# Antibody mutations against an ABM domain-containing protein

The target is an ABM domain-containing protein from the Terrabacteria group.

Target sequence, whose residues carry no prefix: MYGTVARIRPKPGQEKAIVALQEEWSKTRKPKAKGAIAGYLYKLDKKPDEMVLVAVFQDKKTYMANADDPEQDRWYRRFRALLQADPVWEDGEVIAGG

Starting antibody Fv, with heavy (H:) and light (L:) chains each numbered sequentially: VH: QVQLVETGGGLVQPGGSLRLSCEASEIDISEYLMTWVRQAPGKGLEWVSLILLSGETVLSDSLKGRFTVSRDNSKNTMNLEMNSLRAGDTAVYYCARNSKGHLHKIDVWGQGTTVTVSS VL: AIQLTQSPSSLSASVGDRVTITCQATHDIGNYVNWYQQKPGKAPKLLIYDGNKLQTGVPSRFSGSGFGTTFTFTISSLQPEDIATYFCHQGEGYVGIFGPGTKVEIK

Backbone model:
């Protein structure tokens, strides 16, 4: 399994819109995103203006194929519009889990 | 600071070949969609190619068959092989990086390398 | 294939003037237009992405608008350092295309 842990900083007042876009992704994009396993948004207890996005794919190949997909690009542009700055992406292999 | 540096430009005769290289610093280019853009003297910008994260490539229709783009992850370089060069290929060639998550949003440009095809 | 045109091809304006540049696409590209500034002898620099979004570090006098096939780039109050050529760029799909550019000069 392969994916990302990304730190994001939403624009003020956009938390509900970001949750809605993630739910839309799960409903409309995930069935088409081969190898998509899981996605989570964390609201951080000690940094309430920040969130962490976790995405997990079957392997690096399916992770990259999603990022190369023009439909994913269309969705991401709407997501990015709700952020103050680019995400801090930490991509990697899942080496343990439960 | 993220930097892209193009090399391999020069003077070449029509029908000749050149290989351009773009070396990246402070980033791993395999994590970004990378592009070549060229600009003829006194003219506008012309998109040349895109390399996807998968390593698959997309070239401008007019350049297919003459140009090939590739990525060497071990050297952190992107390359442009140019064959059957003609006067219309005279340009500054820019290496460029798209923002992570975007197919086309060029946020880092090299300074360019000049290719001159003399007739 | 998608083609972009820009108008005007060049313009001359005074410091403080409002400057407007139009980009026209042959096909509907939604809001997937970027705008780049290229000063003489320099590499281009991204100013506006996705039609109307300001790149980090770019002054707020720069703006963009439009959807579908017609897009507008505006400098609300032209400054001397804004002398440059401005290019629109379509970002829909795998193939990128630039407009021909608009040269902006100070009177």
């Amino acid at each position: 399994m392969y994916g990302t842990v990304a730190r994001i900083r939403p624009k003020p007042g956009q938390e509900k819109a970001i949750v809605a876009l993630q739910e839309e992704w799960s409903k409309t994009r995930k069935p088409k995103a081969k190898g998509a396993i899981a996605g989570y948004l964390y609201k951080l207890d000690k940094k309430p203006d920040e969130m962490v996005l976790v995405a997990v794919f079957q392997d690096k190949k399916t992770y990259m194929a999603n990022a190369d997909d023009p439909e994913q690009d269309r969705w991401y542009r709407r997501f990015r519009a709700l952020l103050q700055a680019d995400p801090v992406w930490e991509d990697g292999e899942v080496i343990a889990g439960g | 600071q993220v930097q892209l540096v193009e090399t391999g430009g020069g003077l070449v005769q029509p029908g000749g070949s050149l290989r351009l290289s773009c070396e990246a610093s402070e980033i791993d280019i395999s994590e970004y969609l990378m592009t070549w853009v060229r600009q003829a003297p006194g003219k506008g910008l012309e998109w040349v190619s895109l390399i996807l994260l998968s390593g698959e490539t997309v070239l401008s229709d007019s350049l297919k068959g003459r140009f090939t783009v590739s990525r060497d992850n071990s050297k952190n370089t992107m390359n442009l092989e140019m064959n059957s060069l003609r006067a219309g290929d005279t340009a500054v060639y820019y290496c460029a990086r798209n923002s992570k998550g975007h197919l086309h949003k060029i946020d880092v440009w090299g300074q360019g390398t000049t290719v001159t095809v003399s007739s | 294939a998608i083609q972009l045109t820009q108008s005007p091809s060049s313009l001359s304006a005074s410091v403080g003037d409002r400057v407007t540049i139009t980009c026209q696409a042959t096909h509907d590209i939604g809001n997937y237009v970027n705008w780049y500034q290229q000063k003489p002898g320099k590499a281009p620099k991204l100013l506006i992405y996705d039609g109307n979004k300001l790149q980090t570090g770019v002054p707020s006098r720069f703006s963009g608008s439009g959807f579908g096939t017609t897009f507008t780039f505006t400098i609300s109050s032209l400054q001397p350092e804004d002398i440059a050529t401005y290019f629109c760029h379509q970002g829909e799909g795998y193939v990128g295309i630039f407009g021909p550019g608009t040269k902006v000069e100070i009177k």

Every structure here is computed, and every gain, loss or tie is a prediction rather than a measurement.

## H:p.Leu53Ile

H:Leu53 in CDR-H2 packs against Met64 and Asp68, and its backbone hydrogen-bonds to Asp68. What happens with its isomer, isoleucine?

The design ranks worse than the starting antibody, which remains the incumbent. Isoleucine keeps the Met64 contact and the hydrogen bond, but neither it nor H:Leu103 packs on Asp68. Branching nearer the backbone probably fits this spot less well.

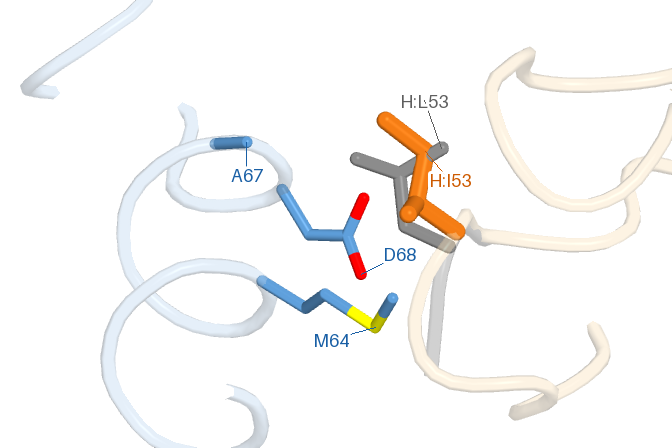
H:p.Leu53Ile beside Met64, Ala67 and Asp68, with the old side chain gray, the new one orange and target residues blue. The close-ups each come from a single predicted structure, whose polar contacts are dashed; the text counts only contacts that most of the models share.

## H:p.Gly101Leu

H:Gly101 in CDR-H3 only grazes Asp73 and Tyr76. How does leucine fare here?

It brings a predicted loss. Leucine reaches Ala67, Tyr76 and Trp89, but H:Leu103 stops packing on Asp68. The loop may need glycine's small size or flexibility more than extra contacts.

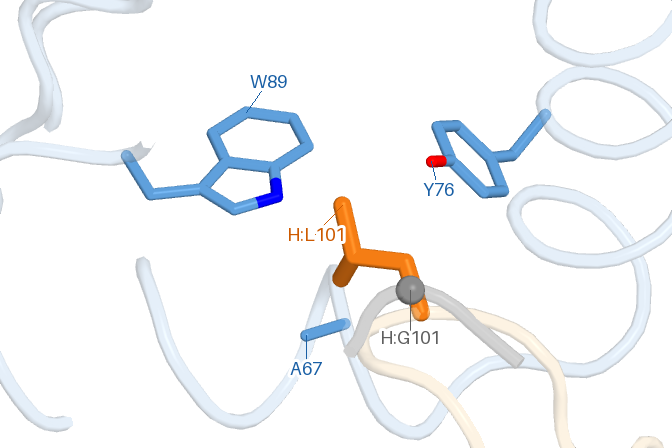
H:p.Gly101Leu with Ala67, Tyr76 and Trp89.

## H:p.Lys100Val

H:Lys100 in CDR-H3 lies against Trp89 and forms a salt bridge with Asp91. What does valine do in its place?

The design ranks far worse, and no reliable binding arrangement is predicted. Short, uncharged valine presumably cannot replace a long chain that both covers an aromatic ring and reaches an acid.

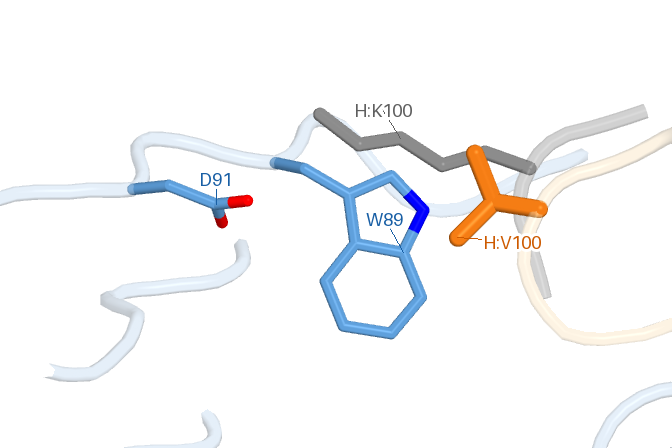
H:p.Lys100Val overlaid on the incumbent's pose, with Trp89 and Asp91.

## L:p.Lys53Leu

L:Lys53 in CDR-L2 rests against Ala81. What follows from exchanging it for leucine?

A predicted gain makes this design the incumbent. Leucine packs on Arg80, L:Tyr49 gains a hydrogen bond to Asp86, and two like-charge pairings disappear: H:Lys105 with Arg80, and H:Asp107 with Asp86. A neutral side chain probably suits the neighborhood of positive Arg80 better than lysine does.

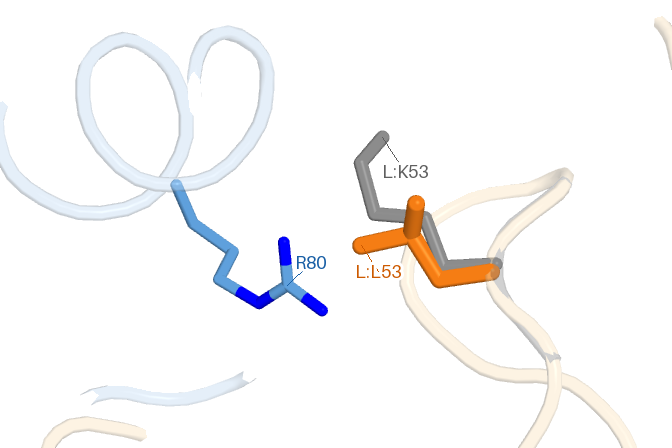
L:p.Lys53Leu beside Arg80, with the earlier binder overlaid on the new pose.

## L:p.Gly30Glu

L:Gly30 in CDR-L1 has no lasting contact with the target. Does glutamate change the ranking?

The design ranks about level, so the incumbent stays. Glutamate forms a salt bridge with Arg77, but an exposed ion pair may only repay the cost of displacing water.

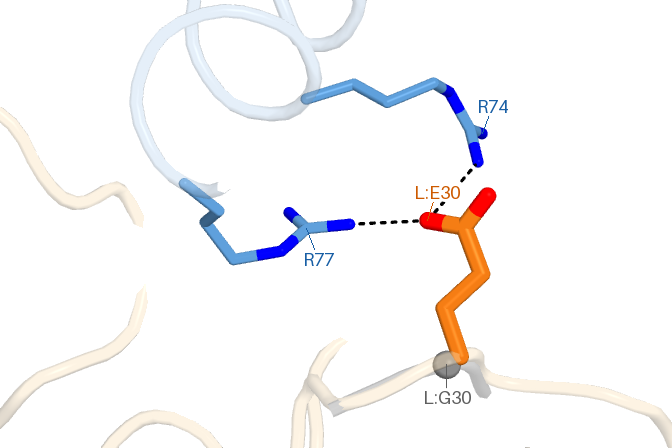
L:p.Gly30Glu with Arg74 and Arg77.

## H:p.Lys105Arg

H:Lys105 in CDR-H3 makes a salt bridge with Asp86. How does arginine compare?

It ranks better and is carried forward. The bridge persists, while L:Asn31 gains a hydrogen bond to Arg77 and L:Tyr32 one to Asp73. Against that, the new arginine sits near like-charged Arg80, the L:Tyr49 bond to Asp86 goes, and L:Leu53 loosens from Arg80. Arginine's broad charged group may hold Asp86 in a way that seats the light chain better.

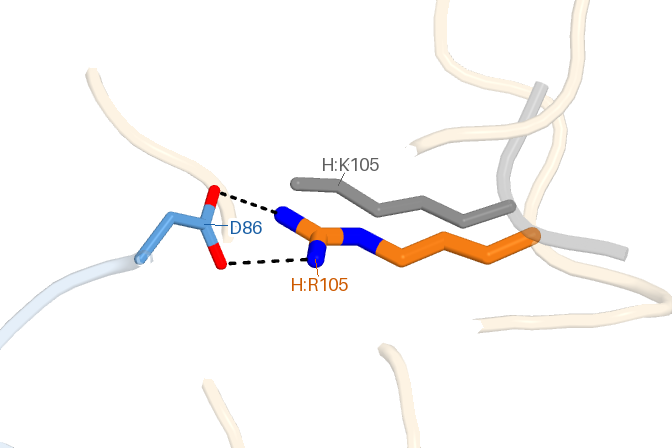
H:p.Lys105Arg with Asp86.

## L:p.Leu53Ile

In the incumbent, L:Leu53 only brushes Lys11 and Arg80. What is the effect of isoleucine?

There is essentially no predicted change, and leucine stays. Isoleucine packs on Arg80, while H:Lys100 loses its bridge to Asp91. This position seems to accept either aliphatic shape.

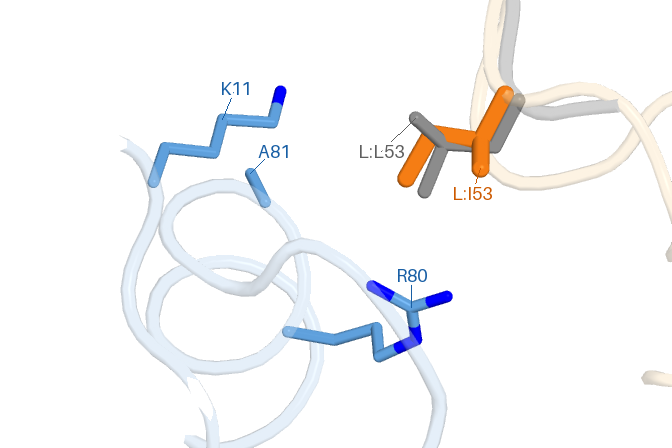
L:p.Leu53Ile with Lys11, Arg80 and Ala81.

## H:p.Leu103His

H:Leu103 in CDR-H3 nestles against Asp68, Pro70 and Asp73, with a backbone hydrogen bond to Asp73. What does histidine do here?

The result is a large predicted loss. Histidine keeps those contacts and adds hydrogen bonds to the backbone of Ala67 and Asp68. Among other shifts, L:Tyr32 lets go of Asp73 and L:Glu92 loses a salt bridge to Arg77. A flat, polar ring probably suits this site less well than leucine, despite the added bonds.

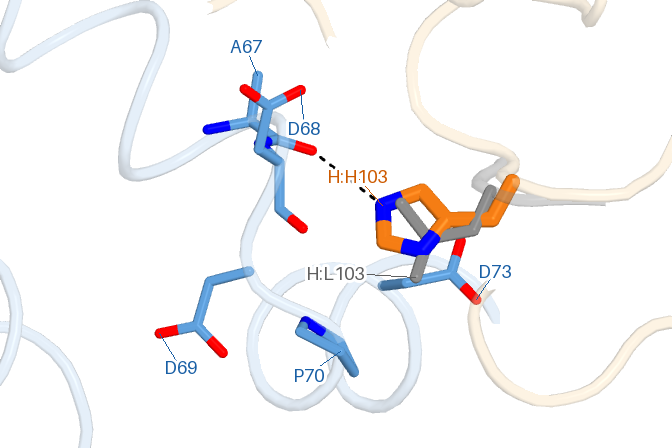
H:p.Leu103His with Ala67, Asp68, Asp69, Pro70 and Asp73.

## H:p.Leu53Gly and H:p.Leu103Ile

Both leucines pack on Asp68, with H:Leu53 also touching Met64, and H:Leu103 touching Pro70 and Asp73. How do glycine and isoleucine, respectively, fare together?

The pair ranks far worse. H:Ile103 retains leucine's contacts, but H:Gly53 keeps only its backbone bond, and H:Ser54 loses its hydrogen bonds to Asp68. A weakened CDR-H2 grip is a plausible cause, though neither mutation is tested alone.

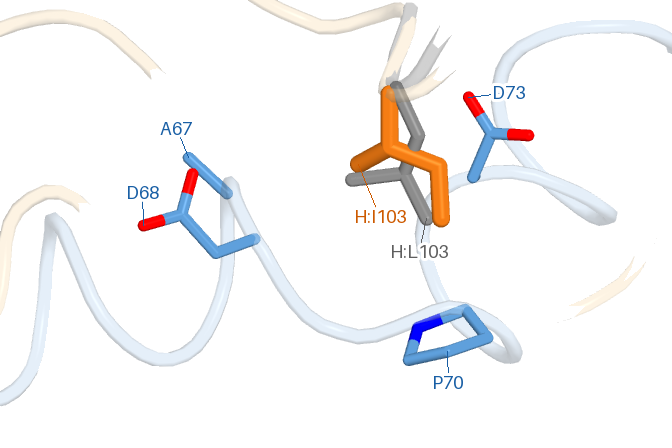
H:p.Leu103Ile with Ala67, Asp68, Pro70 and Asp73.

## H:p.Leu53Val

The incumbent's H:Leu53 still covers Met64 and Asp68. Where does valine rank?

It ranks worse. Like isoleucine, it keeps Met64 and the backbone bond but gives up packing on Asp68. Both branch at the first side-chain carbon, suggesting that leucine's shape is what lets it span the two target residues.

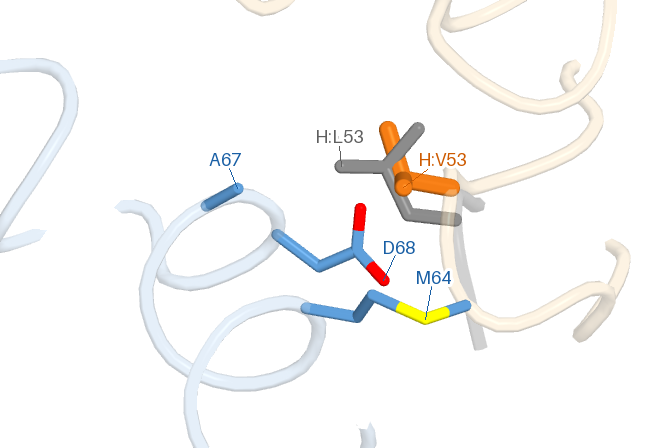
H:p.Leu53Val with Met64, Ala67 and Asp68.

## H:p.Ser30Val and L:p.Leu53Tyr

H:Ser30 in CDR-H1 makes no consistent contact, and L:Leu53 skims Lys11 and Arg80. What comes of pairing valine at the first with tyrosine at the second?

Together they give a predicted loss. Valine just reaches Met64, and tyrosine packs on Ala81. L:Asp50 gains a salt bridge to Arg77, but H:His102 and L:Asn31 lose their hold on that residue, and L:Tyr32 loses its bond to Asp73. The bulky ring may nudge the light chain, although the two effects cannot be separated.

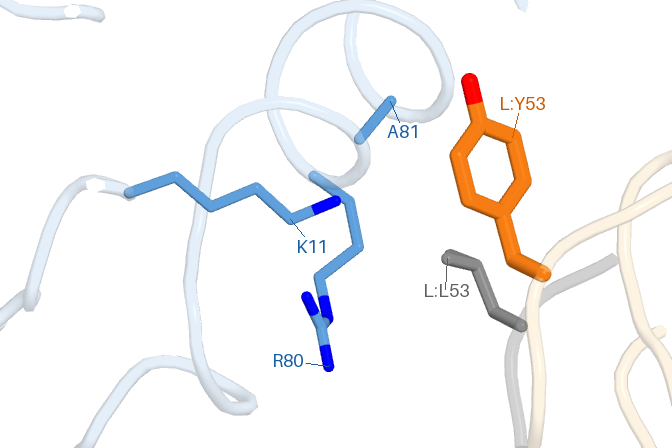
L:p.Leu53Tyr with Lys11, Arg80 and Ala81.

## H:p.Leu33Arg

H:Leu33 in CDR-H1 makes only glancing contact with Asp68. What does a positively charged arginine do?

The design ties with the incumbent and is not kept. Arginine forms a salt bridge with Asp68 and a hydrogen bond to the Ala67 backbone. However, H:Ser54 loses a bond to Asp68 and H:Lys100 its bridge to Asp91, so the changes may cancel.

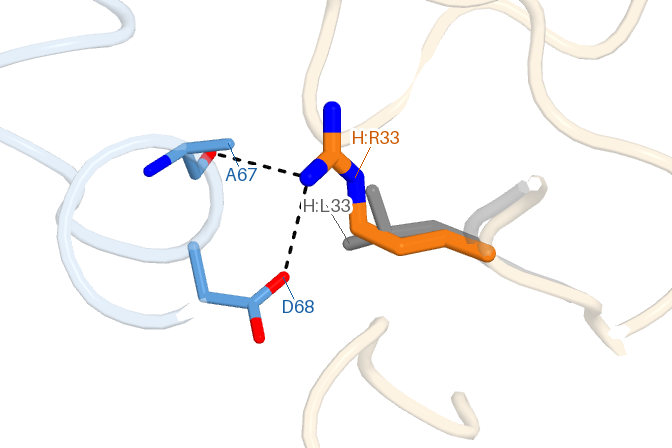
H:p.Leu33Arg with Ala67 and Asp68.

## L:p.Asp50Gly

L:Asp50 in CDR-L2 lies against Arg77. What happens when its side chain is removed?

The design ranks far worse. The antibody shifts on the target, and glycine's backbone bonds to Lys60. H:His102 and L:Asn31 lose Arg77, and H:Ser54 loses a bond to Asp68. An acid beside Arg77 probably helps fix the whole orientation.

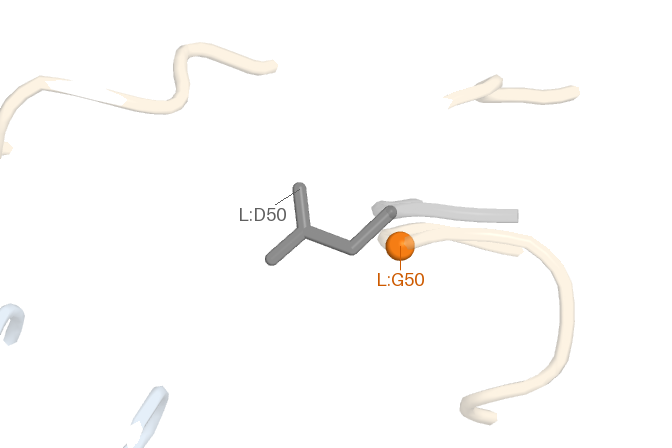
L:p.Asp50Gly with the earlier binder overlaid on the new pose and no target residue near enough to draw.

## H:p.Leu103Glu and L:p.Gly91Glu

H:Leu103 sits among Asp68, Pro70 and Asp73, while L:Gly91 in CDR-L3 lightly touches Asp73. How do two glutamates fare?

A large predicted loss follows, and the complex cannot be modelled with confidence. Both mutations bring negative charge to an acidic patch, so repulsion is likely, though each one's share is unknown.

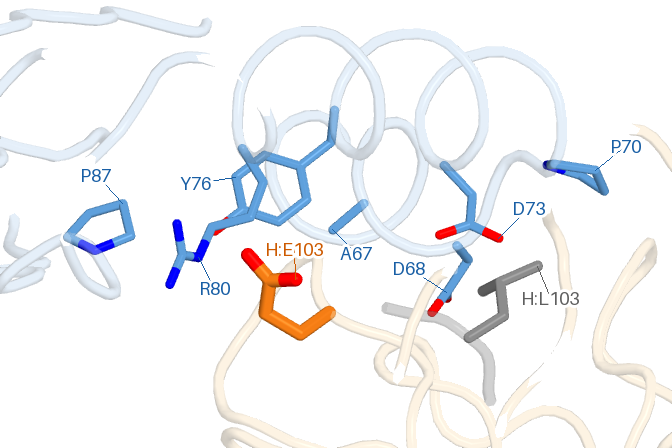
H:p.Leu103Glu overlaid on the incumbent's pose, with nearby residues including Asp68, Pro70 and Asp73.

## H:p.Leu52Phe and H:p.Leu53Ile

These CDR-H2 neighbors both pack on Asp68, and H:Leu53 also meets Met64. What is the outcome with phenylalanine followed by isoleucine?

This design ranks far worse. Phenylalanine still touches Asp68, isoleucine again does not pack there, and L:Tyr94 loses its hydrogen bond to the Asp68 backbone. Isoleucine alone caused a smaller loss in the starting antibody, so the ring may add crowding, but the backgrounds differ.

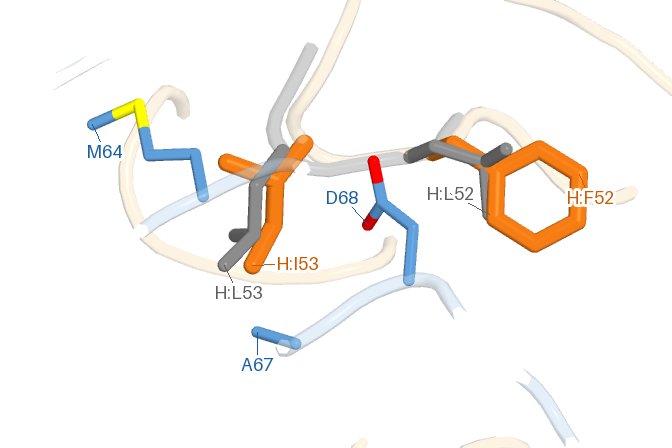
H:p.Leu52Phe and H:p.Leu53Ile with Met64, Ala67 and Asp68.

## H:p.Ser30Ile

H:Ser30 has no regular partner on the target. Does a larger, hydrophobic isoleucine make a difference?

The ranking hardly moves, and serine stays. Isoleucine finds no stable contact either, so the position probably lies outside the working interface.

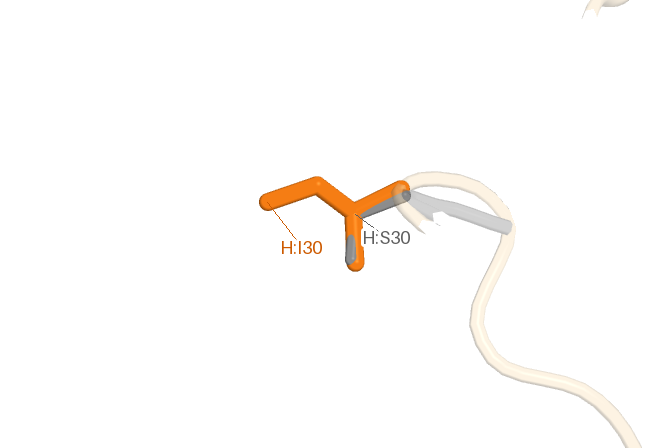
H:p.Ser30Ile, with no target residue near enough to draw.

## L:p.Tyr32Asp

L:Tyr32 in CDR-L1 hydrogen-bonds to Asp73 and packs on both Asp73 and Arg77. How does aspartate compare?

The predicted effect is neutral, leaving the incumbent in place. Aspartate packs on Arg77 and forms a salt bridge with it, but sits near like-charged Asp73, and L:Glu92 loses its bridges to Arg74 and Arg77. The new attraction seems to offset what is given up.

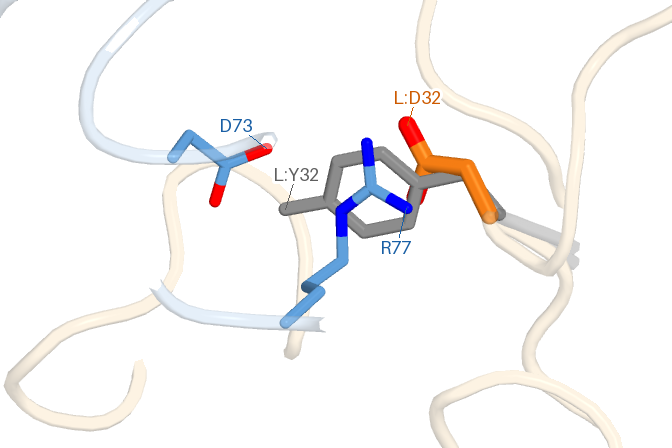
L:p.Tyr32Asp with Asp73 and Arg77.

## H:p.Ile106Met and L:p.Tyr32Ala

H:Ile106 in CDR-H3 has no sustained target contact, whereas L:Tyr32 engages Asp73 and Arg77. What results from methionine and alanine, respectively?

The design ranks better and becomes the incumbent. Methionine also stays clear of the target, alanine merely grazes Arg77, and L:Leu53 packs on Arg80 again. These contacts do not readily explain the gain, and neither mutation can be credited alone.

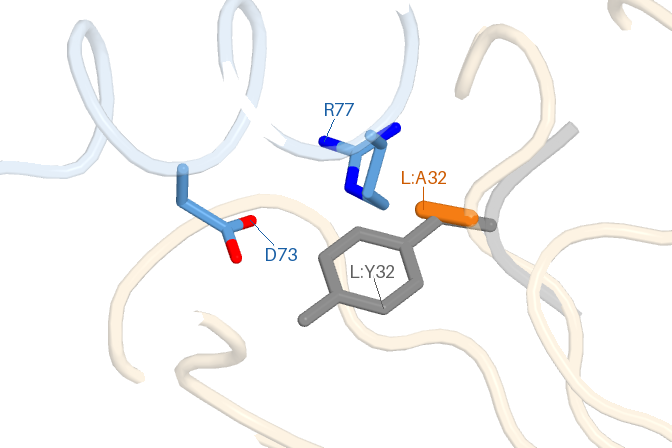
L:p.Tyr32Ala with Asp73 and Arg77.

## L:p.Lys53Leu, H:p.Lys105Arg, H:p.Ile106Met and L:p.Tyr32Ala combined

The best design carries these four mutations. It ranks far better than the starting antibody, and its interface is predicted with confidence.

Its sequence is: VH: QVQLVETGGGLVQPGGSLRLSCEASEIDISEYLMTWVRQAPGKGLEWVSLILLSGETVLSDSLKGRFTVSRDNSKNTMNLEMNSLRAGDTAVYYCARNSKGHLHRMDVWGQGTTVTVSS VL: AIQLTQSPSSLSASVGDRVTITCQATHDIGNAVNWYQQKPGKAPKLLIYDGNLLQTGVPSRFSGSGFGTTFTFTISSLQPEDIATYFCHQGEGYVGIFGPGTKVEIK

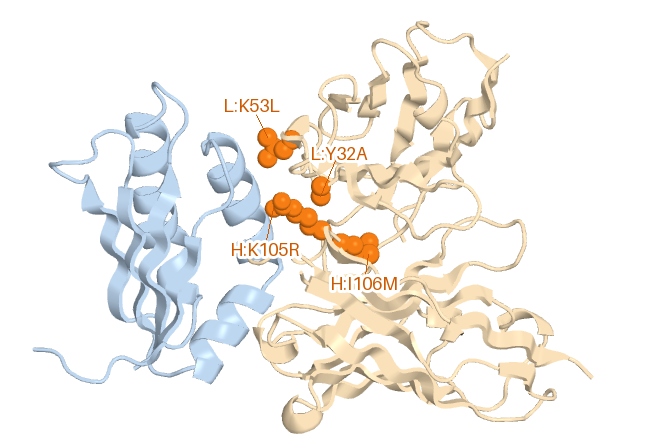
The final complex, with the target pale blue, the antibody pale orange and the mutated side chains as orange spheres.

## What this target wants from a binder

Around Met64, Asp68, Pro70 and Asp73, the predictions favor leucines at H:52, H:53 and H:103, supported by hydrogen bonds from the H:53, H:Ser54 and H:103 backbones and from L:Tyr94. Shape appears to matter most clearly at H:53, where even isoleucine and valine rank worse.

They favor long, positive side chains toward Trp89 and Asp86: lysine at H:100 and arginine at H:105. The lysine's packing on Trp89 persists in the best design, while its bridge to Asp91 does not.

The target's arginines call for different partners. L:Asp50, L:Glu92, L:Asn31 and H:His102 surround Arg77, with L:Glu92 also bridging to Arg74. Arg80 meets L:Tyr49 and a neutral aliphatic residue at L:53. The ring at L:32 appears dispensable.

The predictions argue against shortening H:Lys100, stripping L:Asp50, enlarging H:Gly101 to leucine, putting histidine at H:103 or crowding acids around Asp73. An added salt bridge or hydrogen bond is not enough in itself, particularly when it displaces contacts already in place.